# Fitting an antibody to a Microviridae nonstructural protein

How does an antibody grip a surface where acids, bases and oily side chains lie close together? This site on a nonstructural protein from unclassified Microviridae mixes all three, mostly across helices and a loop. A binder must cover the nonpolar parts while offering partners to the polar groups it shields from water.

Target sequence: MTRYILYLEFPREMYLDSPSKMRKMFLDFTEYVRLFFINRNFYSFSIDYVRELILVDVNSSRYDEANSLLDELEDSLSTTKFESFYSIF

Starting antibody Fv: VH: EVQLVESGGGLVQPGGSLRLSCAASGFTINDYRIHWVRQAPGKGLEWVASIRAEYGRTYYADSVKGRFTISADTSKNTAYLQMNSLRAEDTAVYYCARTNEEASMAYWGQGTLVTVSS VL: DIQMTQSPSSLSASVGDRVTITCRASQSILDLLAWYQQKPGKAPKLLIYSADDLQSGVPSRFSGSRSGTDFTLTISSLQPEDFATYYCQQNAGAPYTFGQGTKVEIK

The predicted pose of the binder on its target:
């Protein structure tokens, strides 16, 4: 089992200046990623709304498929407002 | 003050080439997405190309892919649109634009006219 | 590619009228939509971003709303300077498609 962690990371001053705007950015990000996965019939993910993380769990037999999907997601995210802030660990 | 100034437009024959410049001031071009958007006479707006220079990412509309190349020179704080194999349908005013933090095109130059005609 | 269908193509209105322009996305774009105003011979001007957020310096008579993939720009009381062409644009991803525009003219 491989776990990927998708999240947004903002400069501290952005959090201090507008915490509700940063929360909205996370909610928009999760909805974007959720729709991306669902439209590609991928459901092996969960959202931690407290820690503000998206968790993607992949068994070893589907590792290449998941990596290809995450590469496609990264290409898609690079065209969005999230491009400066998203991370995949 | 954020400012964008396009230059390099002009009259060119079909099959010719032209390079447009977008000189930026009041911000560092490397930190923001820059778009080229064109408007044919009497027509609507059409997105052409984008660059995110810090990350080395470029994007093109299908109508220009393979013919146009967007680039940036961060030392000159300038973006470029190299247009090759020009066609009559490329005739337009070309704008460059910078995004705000929500990725919307908040700052626009004045535009530069490109006319492709025999 | 995401198509943005704008309605109407043109409209005639008087000063003081409430004007509504709509834009529909061919698929979900969340709230990643902007509205622009353009006057003849001028560059477009950003009015609304993120579907309903007013750009700095834009009068409060302009507002945006979203219902699913349907987006609306409203001018609550049309002023003489508001006669222009209005465009929606999605920024959910490249290609960053514009609607075909709505020309607002004097009745």
């Amino acid at each position: 089992m491989t776990r990927y962690i998708l999240y947004l990371e903002f400069p501290r001053e952005m959090y201090l200046d507008s915490p509700s705007k940063m929360r909205k950015m996370f909610l928009d990000f999760t909805e974007y990623v959720r729709l991306f996965f669902i439209n590609r019939n991928f459901y092996s993910f969960s959202i931690d709304y407290v820690r503000e993380l998206i968790l993607v769990d992949v068994n070893s037999s589907r590792y290449d498929e998941a990596n290809s999907l995450l590469d496609e997601l990264e290409d898609s995210l690079s065209t969005t407002k999230f491009e400066s802030f998203y991370s995949i660990f | 003050e954020v400012q964008l100034v396009e230059s390099g437009g002009g009259l060119v024959q079909p099959g010719g080439s032209l390079r447009l410049s977008c000189a930026a001031s009041g911000f560092t071009i490397n930190d923001y997405r820059i778009h080229w958007v064109r408007q044919a006479p009497g027509k609507g707006l059409e997105w052409v190309a984008s660059i995110r220079a810090e990350y080395g990412r470029t994007y093109y509309a299908d109508s220009v892919k393979g013919r146009f190349t967007i680039s940036a020179d961060t030392s000159k704080n300038t973006a470029y649109l190299q247009m090759n194999s020009l066609r009559a349908e490329d005739t337009a005013v070309y704008y460059c634009a910078r995004t705000n933090e929500e990725a919307s095109m908040a700052y626009w130059g004045q535009g530069t006219l490109v006319t492709v005609s025999s | 590619d995401i198509q943005m269908t704008q309605s109407p193509s043109s409209l005639s209105a008087s000063v003081g009228d409430r004007v509504t322009i709509t834009c529909r996305a061919s698929q979900s774009i969340l709230d990643l939509l902007a509205w622009y105003q353009q006057k003849p011979g001028k560059a477009p001007k950003l009015l609304i971003y993120s579907a309903d957020d007013l750009q700095s310096g834009v009068p409060s008579r302009f507002s945006g709303s979203r219902s699913g993939t349907d987006f609306t720009l409203t001018i609550s009381s049309l002023q003489p300077e508001d006669f222009a062409t209005y465009y929606c644009q999605q920024n959910a991803g490249a290609p960053y498609t514009f609607g075909q525009g709505t020309k607002v003219e004097i009745k």

Numbering is sequential along each chain, and antibody residues are marked VH or VL. All structures and outcomes here are computed predictions, unconfirmed by experiment. Each round makes swaps in the working design, the best so far.

## The VL loops and the helical face

Round 1 swaps D to T at VL position 31 and G to K at VL position 93. The aspartate forms a salt bridge with target K24 but lies near target D28; the glycine grazes target T79. Predicted affinity falls sharply, and the starting design stays. The model finds no reliable pose, so contacts cannot explain the loss.

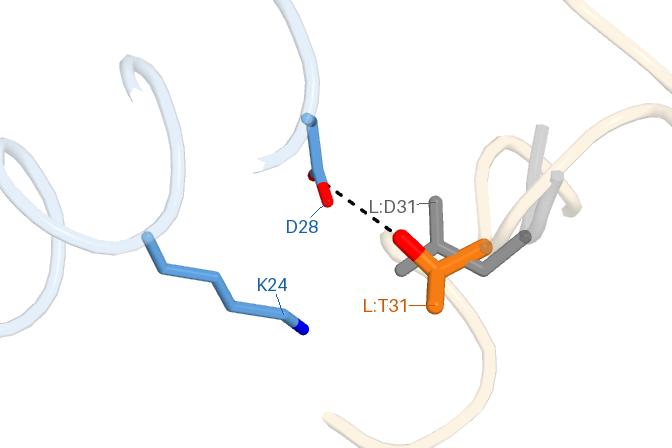
D to T at VL position 31 near target K24 and D28, with the old side chain gray, the new one orange and target residues blue. Dashes in these pictures mark polar contacts in a single prediction; only those that persist from model to model count as bonds in the text.

Round 2 swaps L to F at VL position 32 and A to Y at VL position 92. The leucine rests against target K81, while the alanine scarcely reaches target Y32, T79 and T80. This variant is predicted to bind much more tightly and becomes the working design. VL F32 meets target D28, K81 and F82, and VL Y92 lies against target Y32. The rings probably fill space the smaller residues left open, though neither can be credited alone.

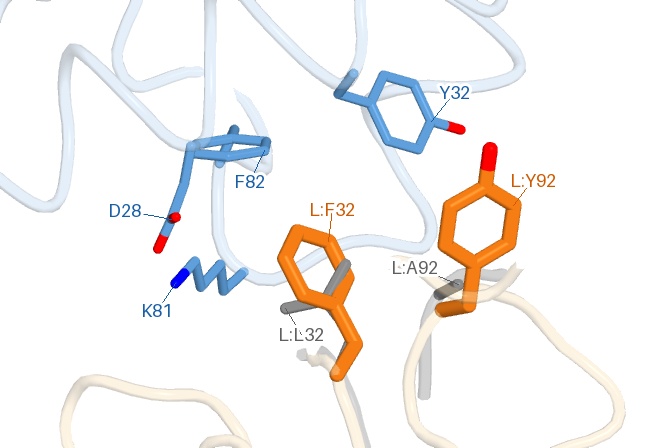
L to F at VL position 32 and A to Y at VL position 92, with target D28, Y32, K81 and F82.

## The VH arginines and the VL nonpolar patch

Round 3 swaps R to E at VH position 57, which contacts target S78 and S84, and D to N at VL position 31, still paired with target K24. The variant ranks worse and is dropped. VH E57 sits near target E83, suggesting repulsion, and VL N31 gives up the salt bridge.

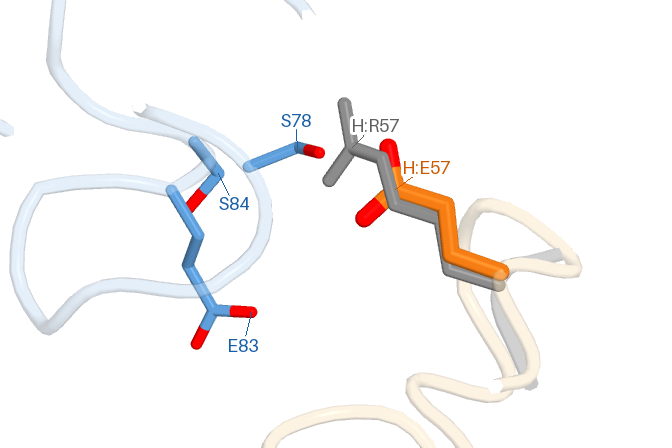
R to E at VH position 57, with target S78, E83 and S84.

Round 4 swaps R to L at VH position 33 and L to W at VL position 30. The arginine pairs with target E83 and hydrogen-bonds to the backbone of target S78 and T79; the leucine nestles against target E31, Y32 and L35. By the model, binding is far less likely, and both swaps are discarded. No dependable pose emerges. Lost charge pairing or crowding by tryptophan could be responsible.

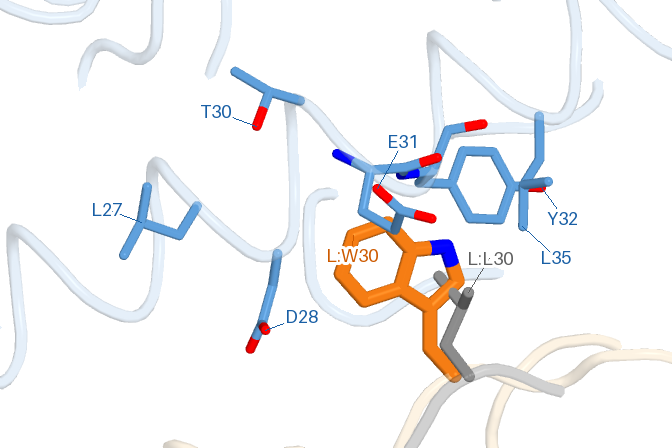
L to W at VL position 30, overlaid on the working design's pose beside target E31, Y32 and L35.

Round 5 swaps F to M at VL position 32 and Y to A at VL position 92. The first ring touches target D28, K81 and F82, the second target Y32. The result is expected to be a weaker binder, so both rings stay. Methionine reaches target Y32 and F82, but alanine makes only glancing contact, which suggests a less well filled patch.

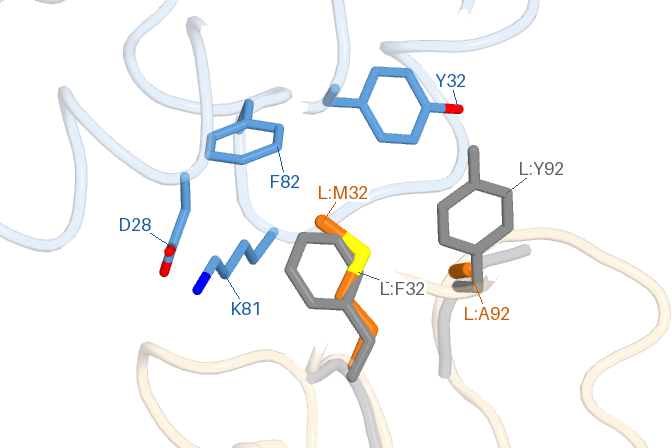
F to M at VL position 32 and Y to A at VL position 92, with target D28, Y32, K81 and F82.

## CDR-H2 and the target loop

Round 6 swaps R to N at VH position 52, a salt-bridge partner of target E83, and T to I at VH position 58, which has no stable target contact. Predicted affinity rises, and both swaps enter the working design. VH N52 hydrogen-bonds to target E83, while VH R57 gains a salt bridge and a backbone hydrogen bond to that same residue. VH Y55 also bonds to the backbone of target S84. Removing one of several clustered arginines may let another settle into place, though VH I58, still out of contact, could contribute indirectly.

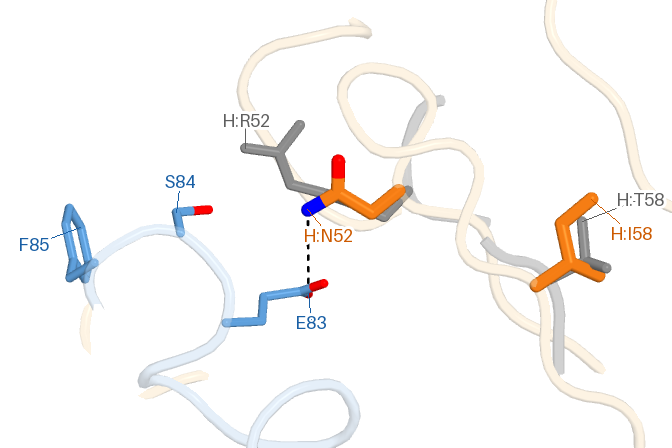
R to N at VH position 52 and T to I at VH position 58, with target E83, S84 and F85.

Round 7 swaps Y to L at VH position 55, which touches target S84, and Y to A at VL position 92, against target Y32. The variant is predicted to bind more weakly and is set aside. Leucine contacts target E83 and S84 without the backbone hydrogen bond, and alanine hardly reaches target Y32. Either loss may matter.

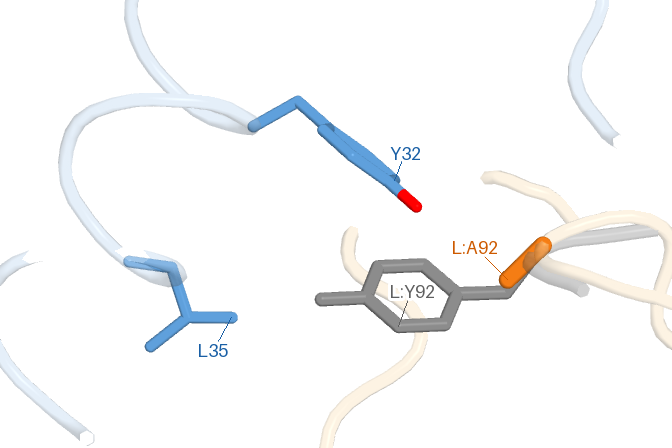
Y to A at VL position 92, with target Y32 and L35.

Round 8 swaps R to H at VH position 57, now bonded to target S78, E83 and Y86, and D to S at VL position 31, near target D28. The pair ranks worse and is not kept. Histidine hydrogen-bonds to target S78 and E83 but loses the salt bridge and the link to target Y86. Serine makes no lasting contact. New salt bridges from VL D52 and D53 to target K24 apparently fail to compensate.

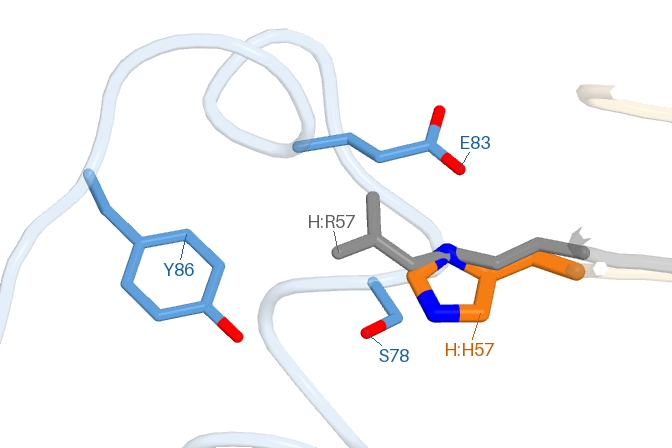
R to H at VH position 57, with target S78, E83 and Y86.

## Polar contacts of CDR-H2 and CDR-H3

Round 9 swaps R to K at VH position 57, within that same network, and E to R at VH position 102, which pairs with target K81 near target D28. Predicted affinity falls steeply, leaving the working design unchanged. The model cannot place this variant with confidence. Arginine may repel target K81, and lysine may not reproduce the several bonds of VH R57.

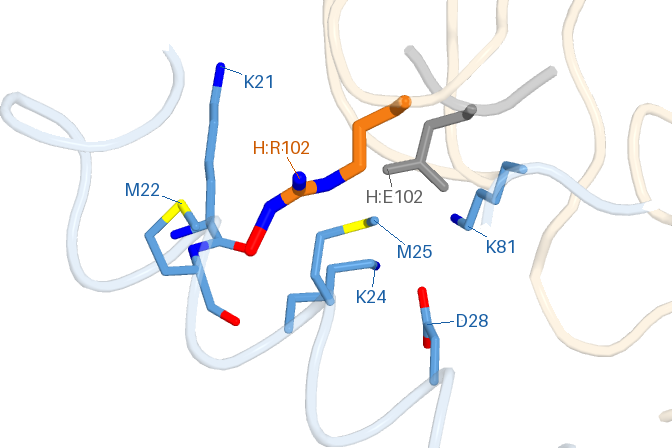
E to R at VH position 102, with nearby target residues including K21, K24, D28 and K81.

Round 10 swaps Y to K at VH position 59 and D to E at VL position 31. The tyrosine covers target S78 and T79 and bonds to the former's backbone; the aspartate neighbours target D28. This variant ranks far worse and is dropped. Lysine gains a salt bridge to target D75 but loses target S78, while glutamate finds no steady partner. The exchange suggests that a new charge pair need not repay the loss of a well-seated ring.

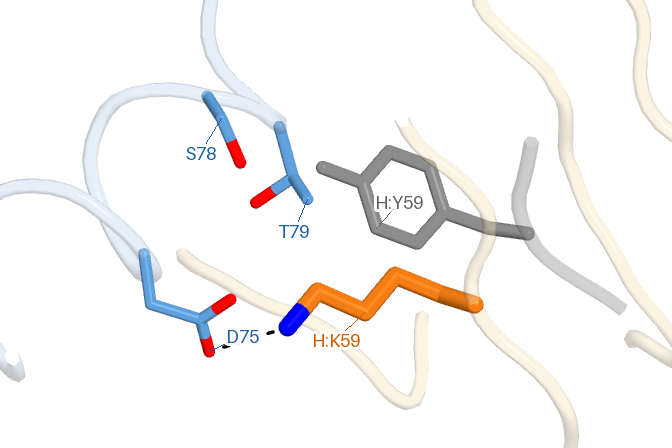
Y to K at VH position 59, with target D75, S78 and T79.

Round 11 swaps Y to F at VH position 59, over target S78 and T79, and Y to I at VL position 92, beside target Y32. Binding is predicted to weaken, so both tyrosines remain. Each replacement keeps those neighbours, but phenylalanine lacks the hydroxyl for the backbone hydrogen bond. That is a plausible cost, although isoleucine may also fit less well.

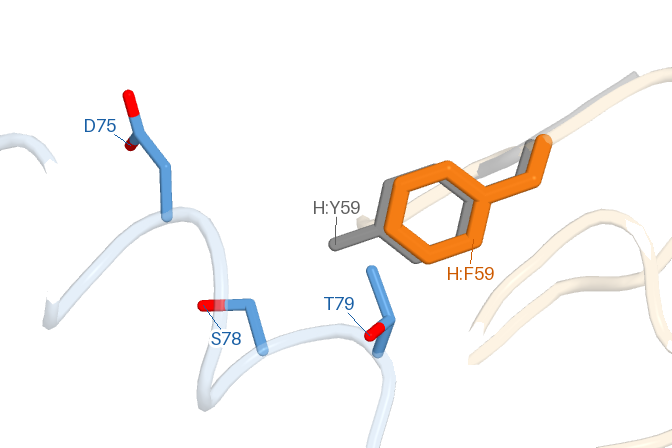
Y to F at VH position 59, with target D75, S78 and T79.

Round 12 swaps R to N at VH position 57, which links target S78, E83 and Y86, and Y to A at VL position 92, on target Y32. The model expects a much weaker binder, and neither swap is retained. Asparagine holds only a hydrogen bond to target E83, and alanine again offers little contact. The same alanine accompanies smaller losses in rounds 5 and 7, hinting that losing the arginine adds substantially here.

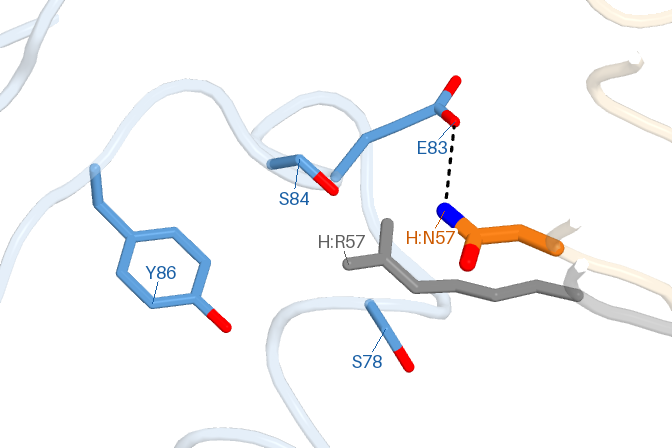
R to N at VH position 57, with target S78, E83, S84 and Y86.

## CDR-L3 and the surrounding loops

Round 13 swaps N to D at VH position 52, bonded to target E83, and Y to F at VL position 92, against target Y32. The variant is far less likely to bind, by the model, and is discarded. Without a trustworthy pose, repulsion between the new aspartate and target E83 remains an inference.

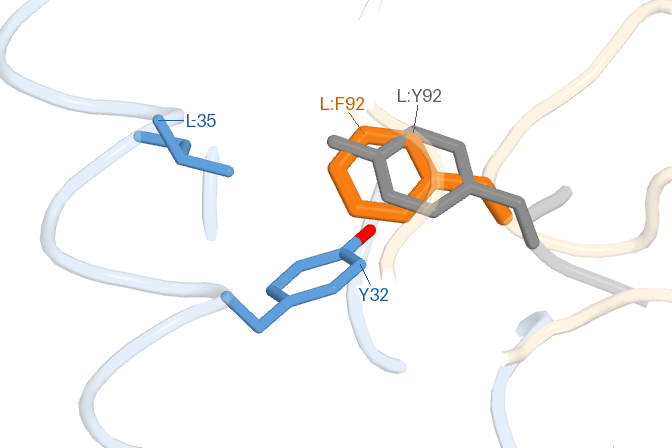
Y to F at VL position 92, with target Y32 and L35.

Round 14 swaps L to V at VL position 30, which spans target E31, Y32 and L35, and Y to G at VL position 92, also on target Y32. A large fall in predicted affinity rules out the pair. Valine contacts target D28, E31 and Y32 but misses L35, and glycine only brushes the surface. Shrinking both probably leaves the helix poorly covered, despite new salt bridges elsewhere.

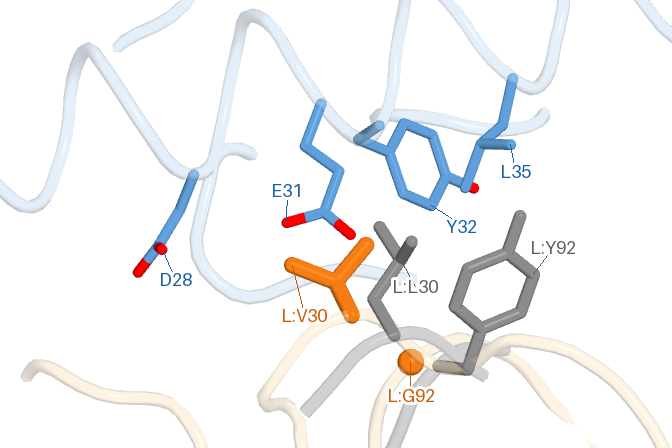
L to V at VL position 30 and Y to G at VL position 92, with target D28, E31, Y32 and L35.

Round 15 swaps S to N at VL position 50, which skims target K24, and Y to W at VL position 92, resting on target Y32. It ranks worse, and the working design stands. Tryptophan keeps the ring contact, asparagine grazes target K81, and VH E102 loses its packing against that lysine. These small shifts give no clear explanation.

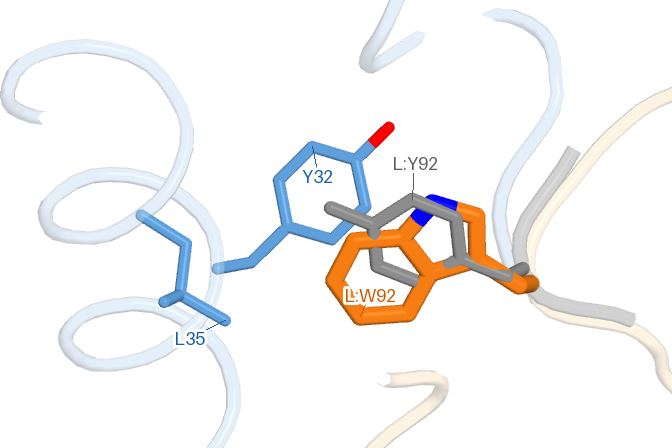
Y to W at VL position 92, with target Y32 and L35.

Round 16 swaps N to S at VH position 52, which presses against and bonds to target E83, and Y to F at VL position 96, hydrogen-bonded to the backbone of target T79. The variant is predicted to bind far more weakly and is rejected. Serine keeps its hydrogen bond but loses the packing, while phenylalanine cannot make the backbone bond. Both losses may contribute.

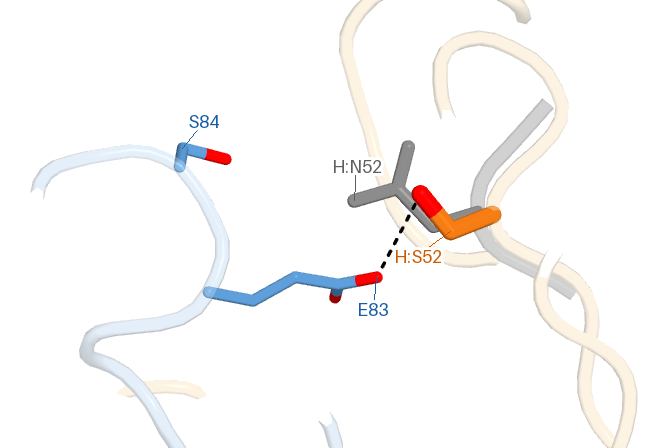
N to S at VH position 52, with target E83 and S84.

## The whole interface

The best design comes from round 6 and ranks far better than the start, with a confidently predicted interface. It carries VL F32 and Y92 together with VH N52 and I58.

Final sequence: VH: EVQLVESGGGLVQPGGSLRLSCAASGFTINDYRIHWVRQAPGKGLEWVASINAEYGRIYYADSVKGRFTISADTSKNTAYLQMNSLRAEDTAVYYCARTNEEASMAYWGQGTLVTVSS VL: DIQMTQSPSSLSASVGDRVTITCRASQSILDFLAWYQQKPGKAPKLLIYSADDLQSGVPSRFSGSRSGTDFTLTISSLQPEDFATYYCQQNYGAPYTFGQGTKVEIK

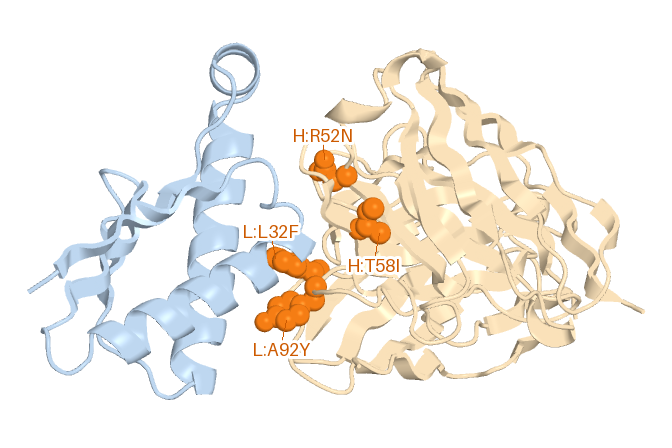
The final complex, with the target pale blue, the binder pale orange and side chains that differ from the start as orange spheres.

Because the swaps come in pairs, preferences at single positions are inferred. Around target Y32, L35, K81 and F82, the predictions favor broad nonpolar contact from VL L30, F32 and Y92. At target E83, they favor the positive charges of VH R33 and R57 beside the neutral amide of VH N52. They also favor an acid, VH E102, opposite target K81, and tyrosines that reach the target backbone: VH Y55, VH Y59 and VL Y96.

The predictions argue against placing acids beside target E83 or a base beside target K81, shrinking the side chains over the helix, and removing hydroxyls that bond to the backbone.